Mutations in an antibody Fv directed at a Nocardioides PqqD family protein

The target is a PqqD family protein from Nocardioides, or possibly one domain of it. Its sequence is: MSWETGVIQRQPGVVEAPFDEVLVVLNEDLDYLGLDEVGQRIWEILDEPRTLDAVVGTLLDEYDVERADCERDVTAFLDALAEHKLVARA

The site spans largely hydrophobic strands, the acidic loops beside them and an adjoining helical surface. The binder is an antibody Fv with the starting sequence: VH: EVQLVQSGAEVKKPGESLRISCKGSGYTFSFDAIEWVRQMPGKGLEWMGDIIYYNSATNYSPSFQGHVTISADKSISTAYLQWSSLKASDTAMYYCARSPDGGVGSFYYWGQGTLVTVSS VL: DIVMTQTPLSLPVTPGEPASISCKSSQSLLDSVGVLPMLTWYLQKPGQSPQLLIYWASYRFSGVPDRFSGSGSGTDFTLKISRVEAEDVGVYYCQNASKYSITFGQGTKLEIK

Co-folded model of the target and the binder:
Amino acid sequence: MSWETGVIQRQPGVVEAPFDEVLVVLNEDLDYLGLDEVGQRIWEILDEPRTLDAVVGTLLDEYDVERADCERDVTAFLDALAEHKLVARA
Amino acid sequence: EVQLVQSGAEVKKPGESLRISCKGSGYTFSFDAIEWVRQMPGKGLEWMGDIIYYNSATNYSPSFQGHVTISADKSISTAYLQWSSLKASDTAMYYCARSPDGGVGSFYYWGQGTLVTVSS
Amino acid sequence: DIVMTQTPLSLPVTPGEPASISCKSSQSLLDSVGVLPMLTWYLQKPGQSPQLLIYWASYRFSGVPDRFSGSGSGTDFTLKISRVEAEDVGVYYCQNASKYSITFGQGTKLEIK
């Protein structure tokens, strides 16, 4: 899925379940993913709808990574969340 | 302390019905899902299915779909595994286990097991 | 279903030696930067219910000794015991926990030789 256009937002009805160092996020169908520290930060950024550039820009300010690497990694993360119906492009 | 206490061992004949139970106790964490696992004599673990309390959803392994019924009574923190007609091949140890919040697939607490023996 | 294949199926060890158990999935377990693979390890000691050792490939459950470690991603996962002790005897199972496809490996029986 292309995330370069539009706004990324959480699907409605997602439930969060913290568990030690992991955050579990579930959709209405109880499909889920476990998120580590980096995944939790991206999920936090999506507390409000964001463009891909806004998400990447925030992470570039917080992590020592190249933009191209960050865009690739965020895109893969968003693809995984979308496959599990946890986020969508609006 | 979280405990899952299963009903006692059963000796049955083919064609009989059976319901076994798994009662949860302890209040350290919410009790969200109960998983059922079969272990045939001398064999490995097989996931049978689960029930997720906060929406009462059930999920079954394809191998067990239509062969067992999973249910629960939330008011007494008890899950059930039920056969309408037992077969000799149902002879096994049956475990219940608890997943953490939301039914996330790692089984943190296990019952002691219920041995079911089905023989003519 | 995702098939989980463990090797070896039998693992005789001398106490104090390391042990390593491989678990391979028939399909990639989803992981990426930020997302953890749903891969779990259990130990079933003789005559006991299984007990959780490692969840999400590499996180030790509370009370599990640090001689146990898990690693891997994609299709290839490993459980390591840095120094085997007599109490580690039993059958080790890996488990995939992806949505609607909870499956166990065949088990690896660890024995003292």
């Amino acid at each position: 899925m292309s995330w370069e256009t539009g706004v990324i937002q959480r699907q409605p009805g997602v439930v969060e379940a913290p568990f030690d160092e992991v955050l579990v996020v579930l959709n209405e169908d109880l499909d889920y993913l476990g998120l580590d520290e980096v995944g939790q930060r991206i999920w936090e950024i999506l507390d409000e709808p964001r463009t891909l550039d806004a998400v990447v820009g925030t992470l570039l300010d917080e992590y020592d990574v190249e933009r191209a690497d960050c865009e690739r990694d965020v895109t893969a993360f968003l693809d995984a969340l979308a496959e599990h119906k946890l986020v969508a492009r609006a | 302390e979280v405990q899952l206490v299963q009903s006692g061992a059963e000796v049955k004949k083919p064609g009989e019905s059976l319901r076994i139970s798994c009662k949860g106790s302890g209040y350290t964490f919410s009790f969200d899902a109960i998983e059922w696992v079969r272990q045939m004599p001398g064999k490995g673990l097989e996931w049978m299915g689960d029930i997720i309390y906060y929406n009462s959803a059930t999920n079954y392994s394809p191998s067990f779909q239509g062969h067992v019924t999973i249910s629960a009574d939330k008011s007494i923190s008890t899950a059930y595994l039920q056969w309408s007609s037992l077969k000799a091949s149902d002879t096994a140890m049956y475990y219940c286990a608890r997943s953490p919040d939301g039914g996330v697939g790692s089984f943190y607490y296990w019952g002691q097991g219920t041995l079911v023996t089905v023989s003519s | 279903d995702i098939v989980m294949t463990q090797t070896p199926l039998s693992l005789p060890v001398t106490p104090g030696e390391p042990a390593s158990i491989s678990c391979k999935s028939s399909q990639s377990l989803l992981d990426s930067v930020g997302v953890l693979p749903m891969l779990t390890w259990y130990l079933q000691k003789p005559g006991q219910s299984p007990q959780l050792l490692i969840y999400w490939a590499s996180y030790r459950f509370s009370g599990v000794p640090d001689r146990f470690s898990g690693s891997g991603s994609g299709t290839d996962f490993t459980l390591k015991i840095s120094r085997v002790e007599a109490e580690d005897v039993g059958v080790y199972y890996c488990q995939n926990a992806s949505k609607y496809s909870i499956t166990f490996g065949q088990g690896t029986k660890l024995e003292i030789k």

Binder residues carry the prefix H: for the heavy chain or L: for the light chain, and target residues carry none. Numbering is sequential along each chain. All structures and binding effects described here come from computation, not measurement.

In the starting model, CDR-L1 runs along target residues Leu33 to Asp36 and reaches the helix bearing Asp73, Ala76 and Phe77. CDR-L2 covers Phe19 and Val22, while CDR-L3 and CDR-H3 meet around Tyr32. Each mutant is made from, and compared with, the best design so far, called the template.

Relative to the starting design, L:V33P is predicted to bind far better. The valine in CDR-L1 rests against Asp73, and proline keeps that contact while also reaching Ala76. Elsewhere, L:Lys99 gains a hydrogen bond to the Asp29 backbone and L:Trp56 loses Val24. Proline restricts its own backbone, so it may hold the loop in a shape that fits the helix. This mutant becomes the template.

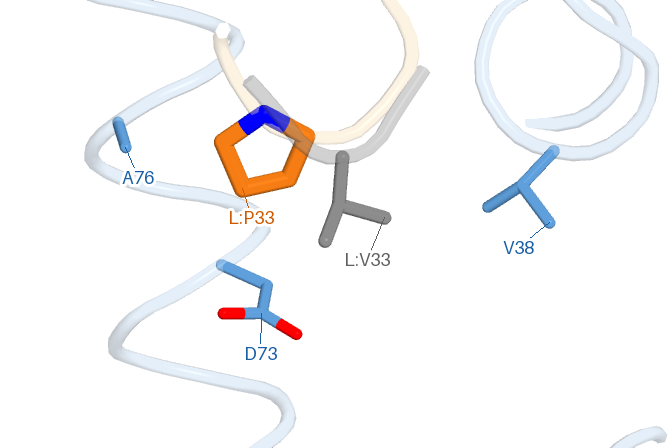
L:V33P, with the old side chain in gray, the new one in orange and target residues Val38, Asp73 and Ala76 in blue. Each close-up shows one of several predicted models, with close polar atoms joined by dashes; only those that persist from model to model count as bonds in the text.

For L:P33R, predicted affinity is far lower than the template's. No reliable bound arrangement emerges, so what replaces the proline's contacts with Asp73 and Ala76 is unknown. A long, flexible, charged side chain plausibly suits this spot poorly, even with an aspartate nearby.

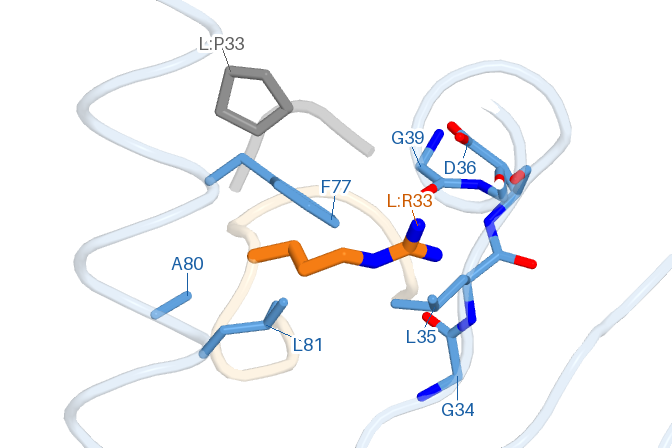
L:P33R overlaid on the template's pose, with target residues including Asp36, Phe77 and Ala80.

The mutation L:G34T is computed to be strongly destabilizing for binding. This CDR-L1 glycine forms a backbone hydrogen bond with Asp36. Threonine preserves it and adds packing against Asp36, Val38 and Gly39, but L:Pro33 cedes Ala76 to L:Ser32, and L:Lys99 loses Asp29 and Leu30. The loop may need a backbone conformation that glycine adopts more easily than a branched residue.

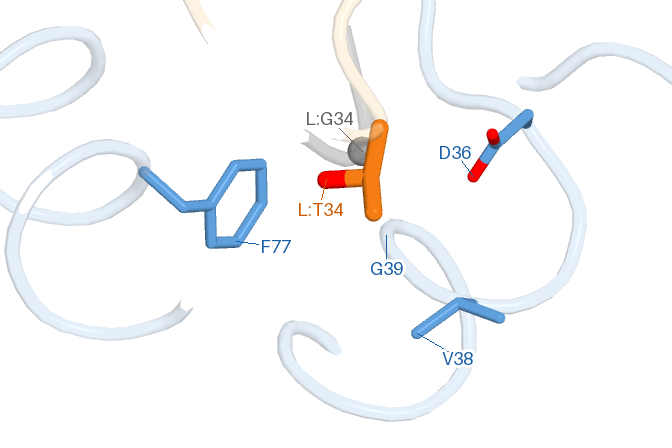
L:G34T beside target residues Asp36, Val38, Gly39 and Phe77.

The H:G105R mutant is expected to bind about as well as the template. Glycine and arginine alike only graze Tyr32 from this CDR-H3 position. A backbone hydrogen bond to Tyr32 passes from H:Val104 to H:Gly103, and heavy-chain contacts with Val15 and Leu30 lapse. The arginine finds no new partner and is not retained.

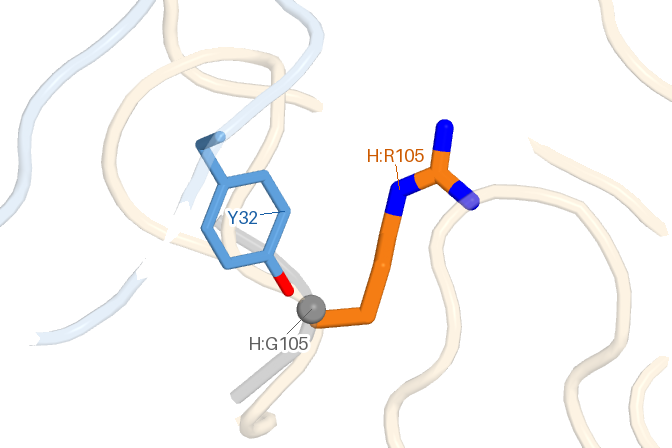
H:G105R beside target residue Tyr32.

L:L36I brings a large predicted loss in affinity. The CDR-L1 leucine lies against Val22, Gly34, Leu35 and Asp36, and its backbone hydrogen-bonds to that of Gly34. The isoleucine mutant cannot be placed on the target with confidence. Since the residues are isomers, shape is the likely issue: branching next to the backbone may disturb the pairing with the strand.

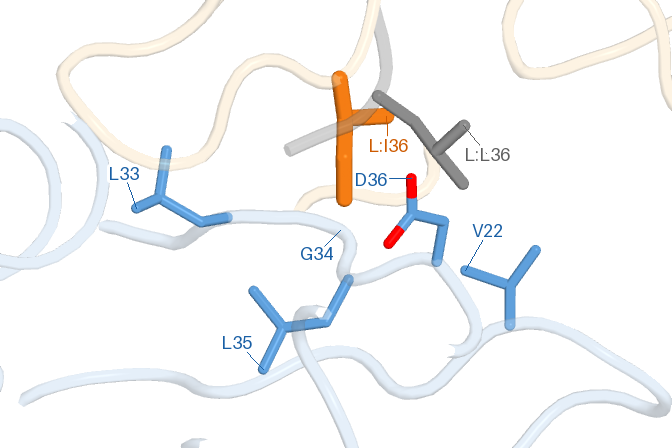
L:L36I overlaid on the template's pose, with target residues Val22 and Leu33 to Asp36.

With L:V35T, the modelled Fv binds the target far worse. Threonine occupies the valine's place in CDR-L1 against Leu33 and Phe77, while L:Trp56 loses Tyr32 and L:Lys99 loses Asp29 and Leu30. The two side chains are close in shape, which suggests a cost for putting a hydroxyl in place of a methyl on a hydrophobic patch.

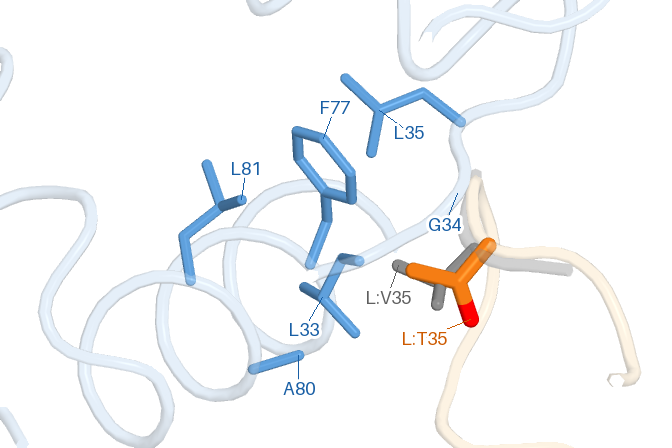
L:V35T among target residues including Leu33, Phe77 and Leu81.

Relative to the template, H:V104Q is predicted to bind about the same. Both residues lean on Tyr32 and hydrogen-bond to it through the CDR-H3 backbone, and H:Gly105 adds a similar bond in the mutant. Glutamine's methylene groups can probably stand in for valine here. The template is unchanged.

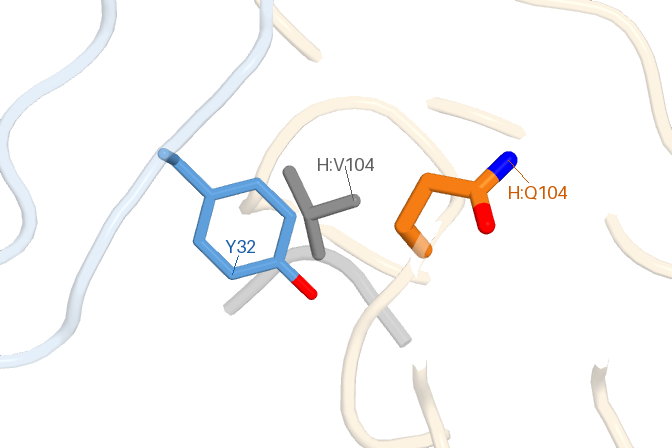
H:V104Q beside target residue Tyr32, with the template overlaid on the mutant's pose.

For H:G103M, computed affinity is similar to the template's. The CDR-H3 glycine makes only glancing contact with Phe19, and methionine settles on no target residue. H:Ile52 loses Leu30 and L:Lys99 loses Asp31, at little apparent cost. Hydrophobic bulk without a partner seems to offer nothing, and glycine stays.

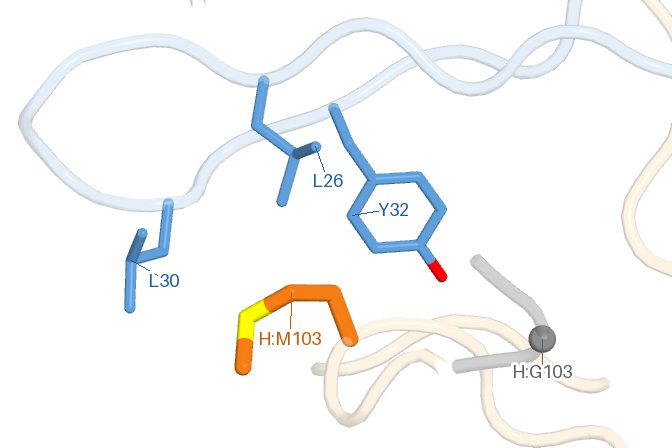
H:G103M with target residues Leu26, Leu30 and Tyr32, the template overlaid on the mutant's pose.

The mutation L:L36K is predicted to destabilize binding severely. Lysine keeps the backbone hydrogen bond to Gly34 and the contact with Asp36, but gives up leucine's packing against Val22, Gly34 and Leu35. New contacts from L:Tyr55 to Asp20 and L:Trp56 to Val24 do not compensate. Backbone pairing appears insufficient without a well-fitted nonpolar side chain.

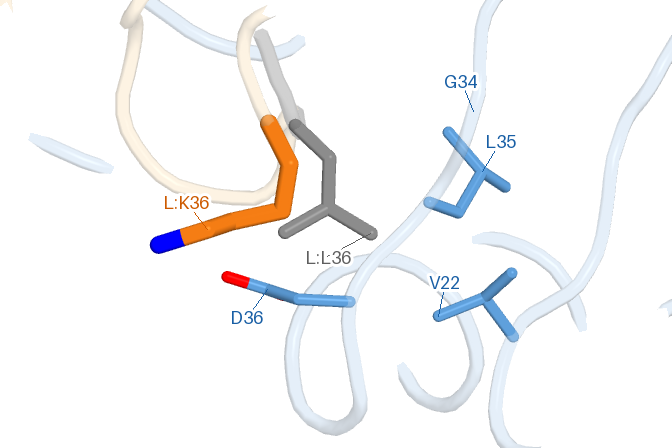
L:L36K beside target residues Val22, Gly34, Leu35 and Asp36.

The L:P33L mutant is expected to bind less tightly than the template. Leucine leaves Asp73 and Ala76 for Leu33, Phe77 and Ala80, and the Fv shifts on the target. Despite new contacts from L:Asp31 and H:Val104, L:Val35 loses Leu33 and Phe77, and L:Gly34 loses its hydrogen bond to Asp36. The leucine seems to compete for a patch that its neighbor already fills.

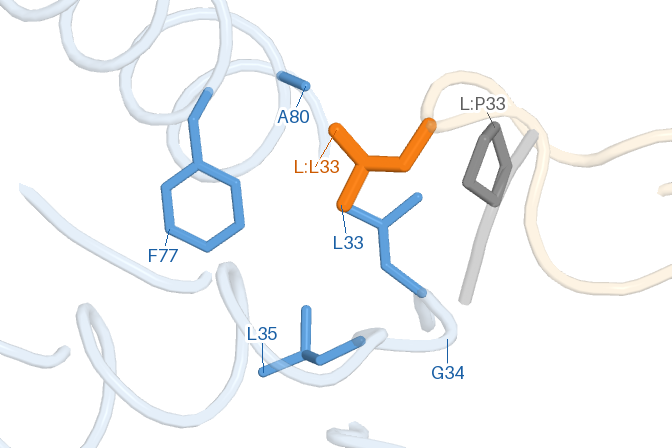
L:P33L with target residues including Leu33, Phe77 and Ala80, the template overlaid on the mutant's pose.

L:G34L gives a computed loss in affinity. The backbone hydrogen bond to Asp36 survives and leucine adds contacts with Val38 and Phe77, while L:Lys99 loses Leu30. These contacts do not readily explain the result. The penalty is smaller than with threonine, consistent with a backbone that prefers glycine and is especially sensitive to beta-branching.

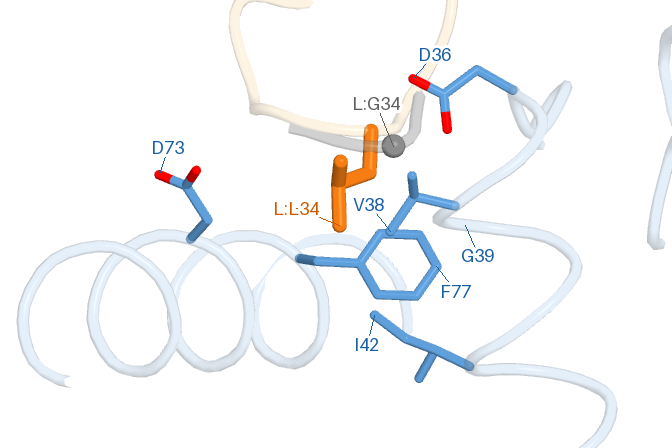
L:G34L among target residues including Asp36, Val38 and Phe77.

With L:S98R, the modelled Fv binds the target better. The CDR-L3 serine only brushes Tyr32, and arginine makes no lasting contact with the target. L:Trp56 regains Val24, while L:Lys99 loses its hydrogen bond to Asp29. Direct contacts leave the gain unexplained, although added positive charge may complement the acidic site from a distance. This mutant, which also carries L:V33P, becomes the template.

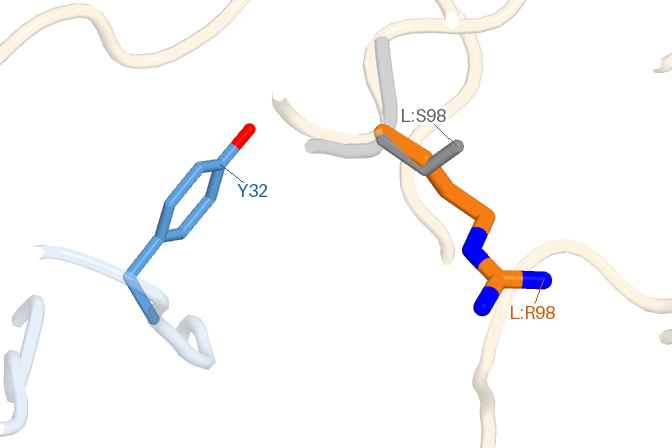
L:S98R beside target residue Tyr32.

Relative to this template, H:V104P is predicted to bind worse. Valine lies against Tyr32, whereas proline meets Phe19 instead. L:Trp56 also loses Tyr32, and H:Phe31 loses Val15. Glutamine kept the Tyr32 contact and was tolerated, so proline may bend CDR-H3 in a way that loosens packing around that ring.

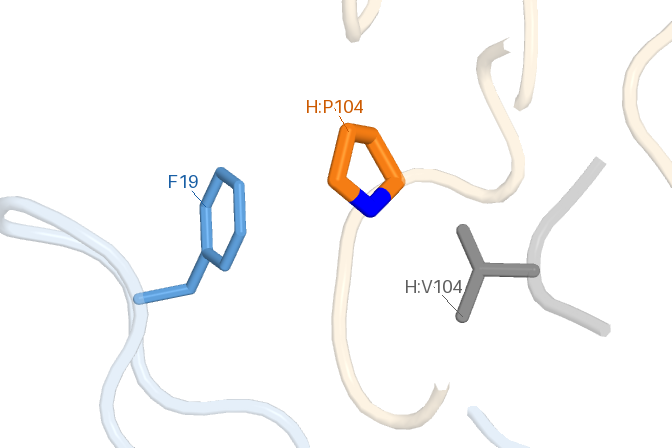
H:V104P beside target residue Phe19, with the template overlaid on the mutant's pose.

For L:M38F, predicted affinity is close to the template's. Phenylalanine takes over the CDR-L1 methionine's contacts with Tyr32 and Leu33, while H:Phe31 loses Val15 and L:Trp56 loses Val24. The position appears to accept either hydrophobic side chain, and methionine is kept.

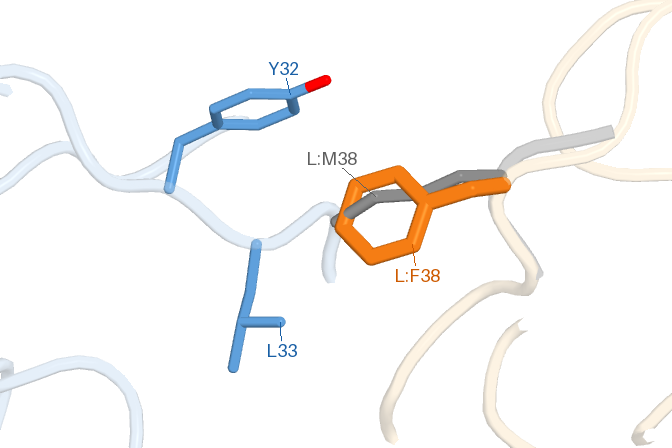
L:M38F beside target residues Tyr32 and Leu33.

The mutation L:P33R, now made alongside L:Arg98, is computed to be strongly destabilizing for binding. As before, proline's fit against Asp73 and Ala76 gives way to a complex too uncertain to interpret. The poor tolerance for arginine thus holds in both backgrounds.

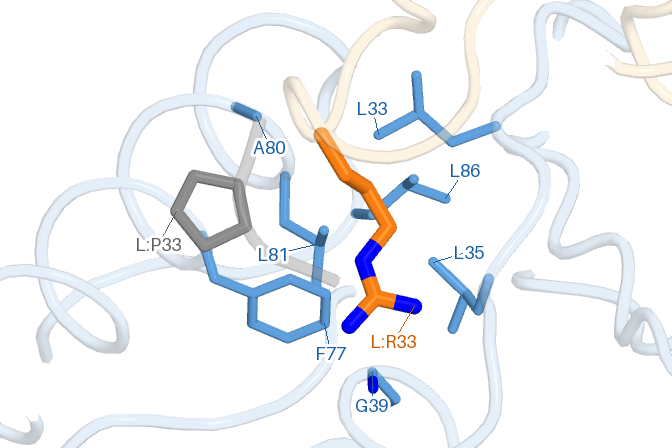
L:P33R overlaid on the template's pose, with target residues including Leu33, Phe77 and Leu81.

The L:S32V mutant is expected to bind as well as the template. Serine at this CDR-L1 position scarcely reaches Ala76 and Ala80. Valine sits against both, but L:Pro33 loses Ala76. The neighbors may simply be trading the same helical surface, and the mutation is not carried forward.

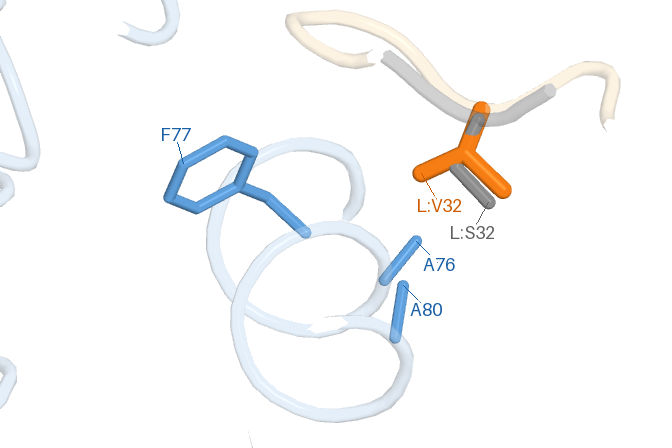
L:S32V beside target residues Ala76, Phe77 and Ala80.

L:L36M produces a predicted loss in affinity. Methionine retains the backbone hydrogen bond and the contacts with Val22, Gly34 and Asp36, but misses Leu35. It costs less than isoleucine or lysine did, perhaps because a flexible nonpolar chain can approximate leucine's fit without quite matching it.

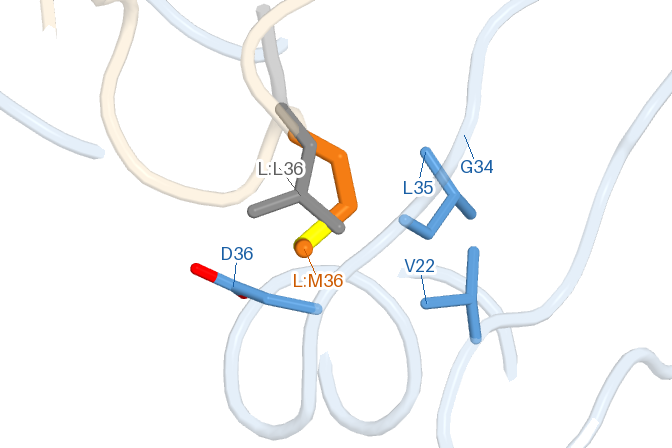
L:L36M beside target residues Val22, Gly34, Leu35 and Asp36.

With L:V35T on the template containing L:Arg98, the modelled Fv binds worse. Threonine again keeps valine's contacts with Leu33 and Phe77. L:Asp31 gains Leu33, and Ala76 passes from L:Pro33 to L:Ser32. The surrounding changes differ from those in the earlier L:V35T mutant, which points to the polar hydroxyl as the likely common cause.

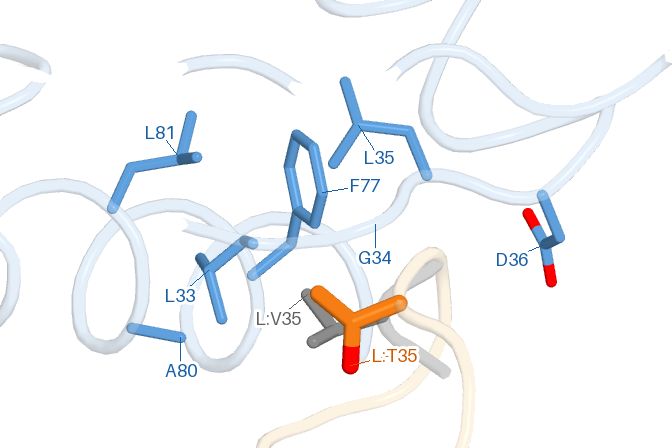
L:V35T among target residues including Leu33, Leu35 and Phe77.

The best design overall is L:V33P+L:S98R, which is predicted to bind far better than the starting Fv and has a confidently modelled interface. Its sequence is: VH: EVQLVQSGAEVKKPGESLRISCKGSGYTFSFDAIEWVRQMPGKGLEWMGDIIYYNSATNYSPSFQGHVTISADKSISTAYLQWSSLKASDTAMYYCARSPDGGVGSFYYWGQGTLVTVSS VL: DIVMTQTPLSLPVTPGEPASISCKSSQSLLDSPGVLPMLTWYLQKPGQSPQLLIYWASYRFSGVPDRFSGSGSGTDFTLKISRVEAEDVGVYYCQNARKYSITFGQGTKLEIK

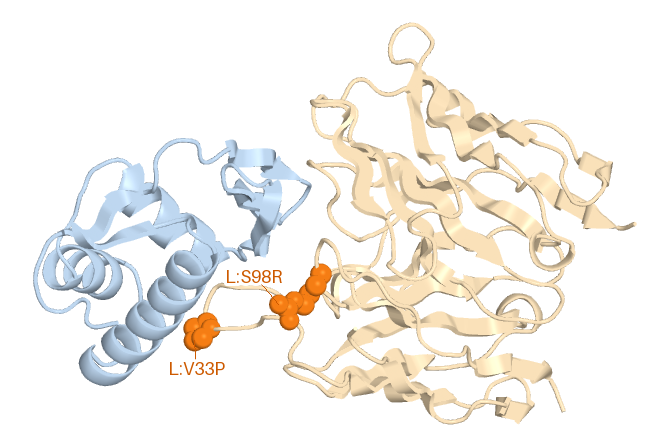
The whole final complex, with the target in pale blue, the binder in pale orange and the side chains of L:Pro33 and L:Arg98 as orange spheres.

The predictions favor a binder whose CDR-L1 pairs with the target backbone at Gly34 and Asp36 and presents closely fitted nonpolar side chains. L:Pro33 is preferred against Asp73 and Ala76, followed by L:Gly34 with no side chain, L:Val35 on the Leu33 and Phe77 patch, and L:Leu36 against Val22 and Leu35. Around this core, L:Tyr55, L:Trp56, L:Tyr59 and H:Tyr108 cover the region of Phe19 and Val22, although no mutant tests them. Arginine is favored over serine at L:98, possibly for its charge. The substitutions at L:32, L:38, H:103 and H:105, and glutamine at H:104, are tolerated without predicted benefit.

The predictions disfavor long or bulky side chains at L:33, added side chains at L:34, polarity at L:35, even conservative replacements of L:Leu36, and proline at H:104. Extra contacts alone do not raise computed affinity at this site, where preserving the shape and hydrophobic fit of CDR-L1 appears to matter more.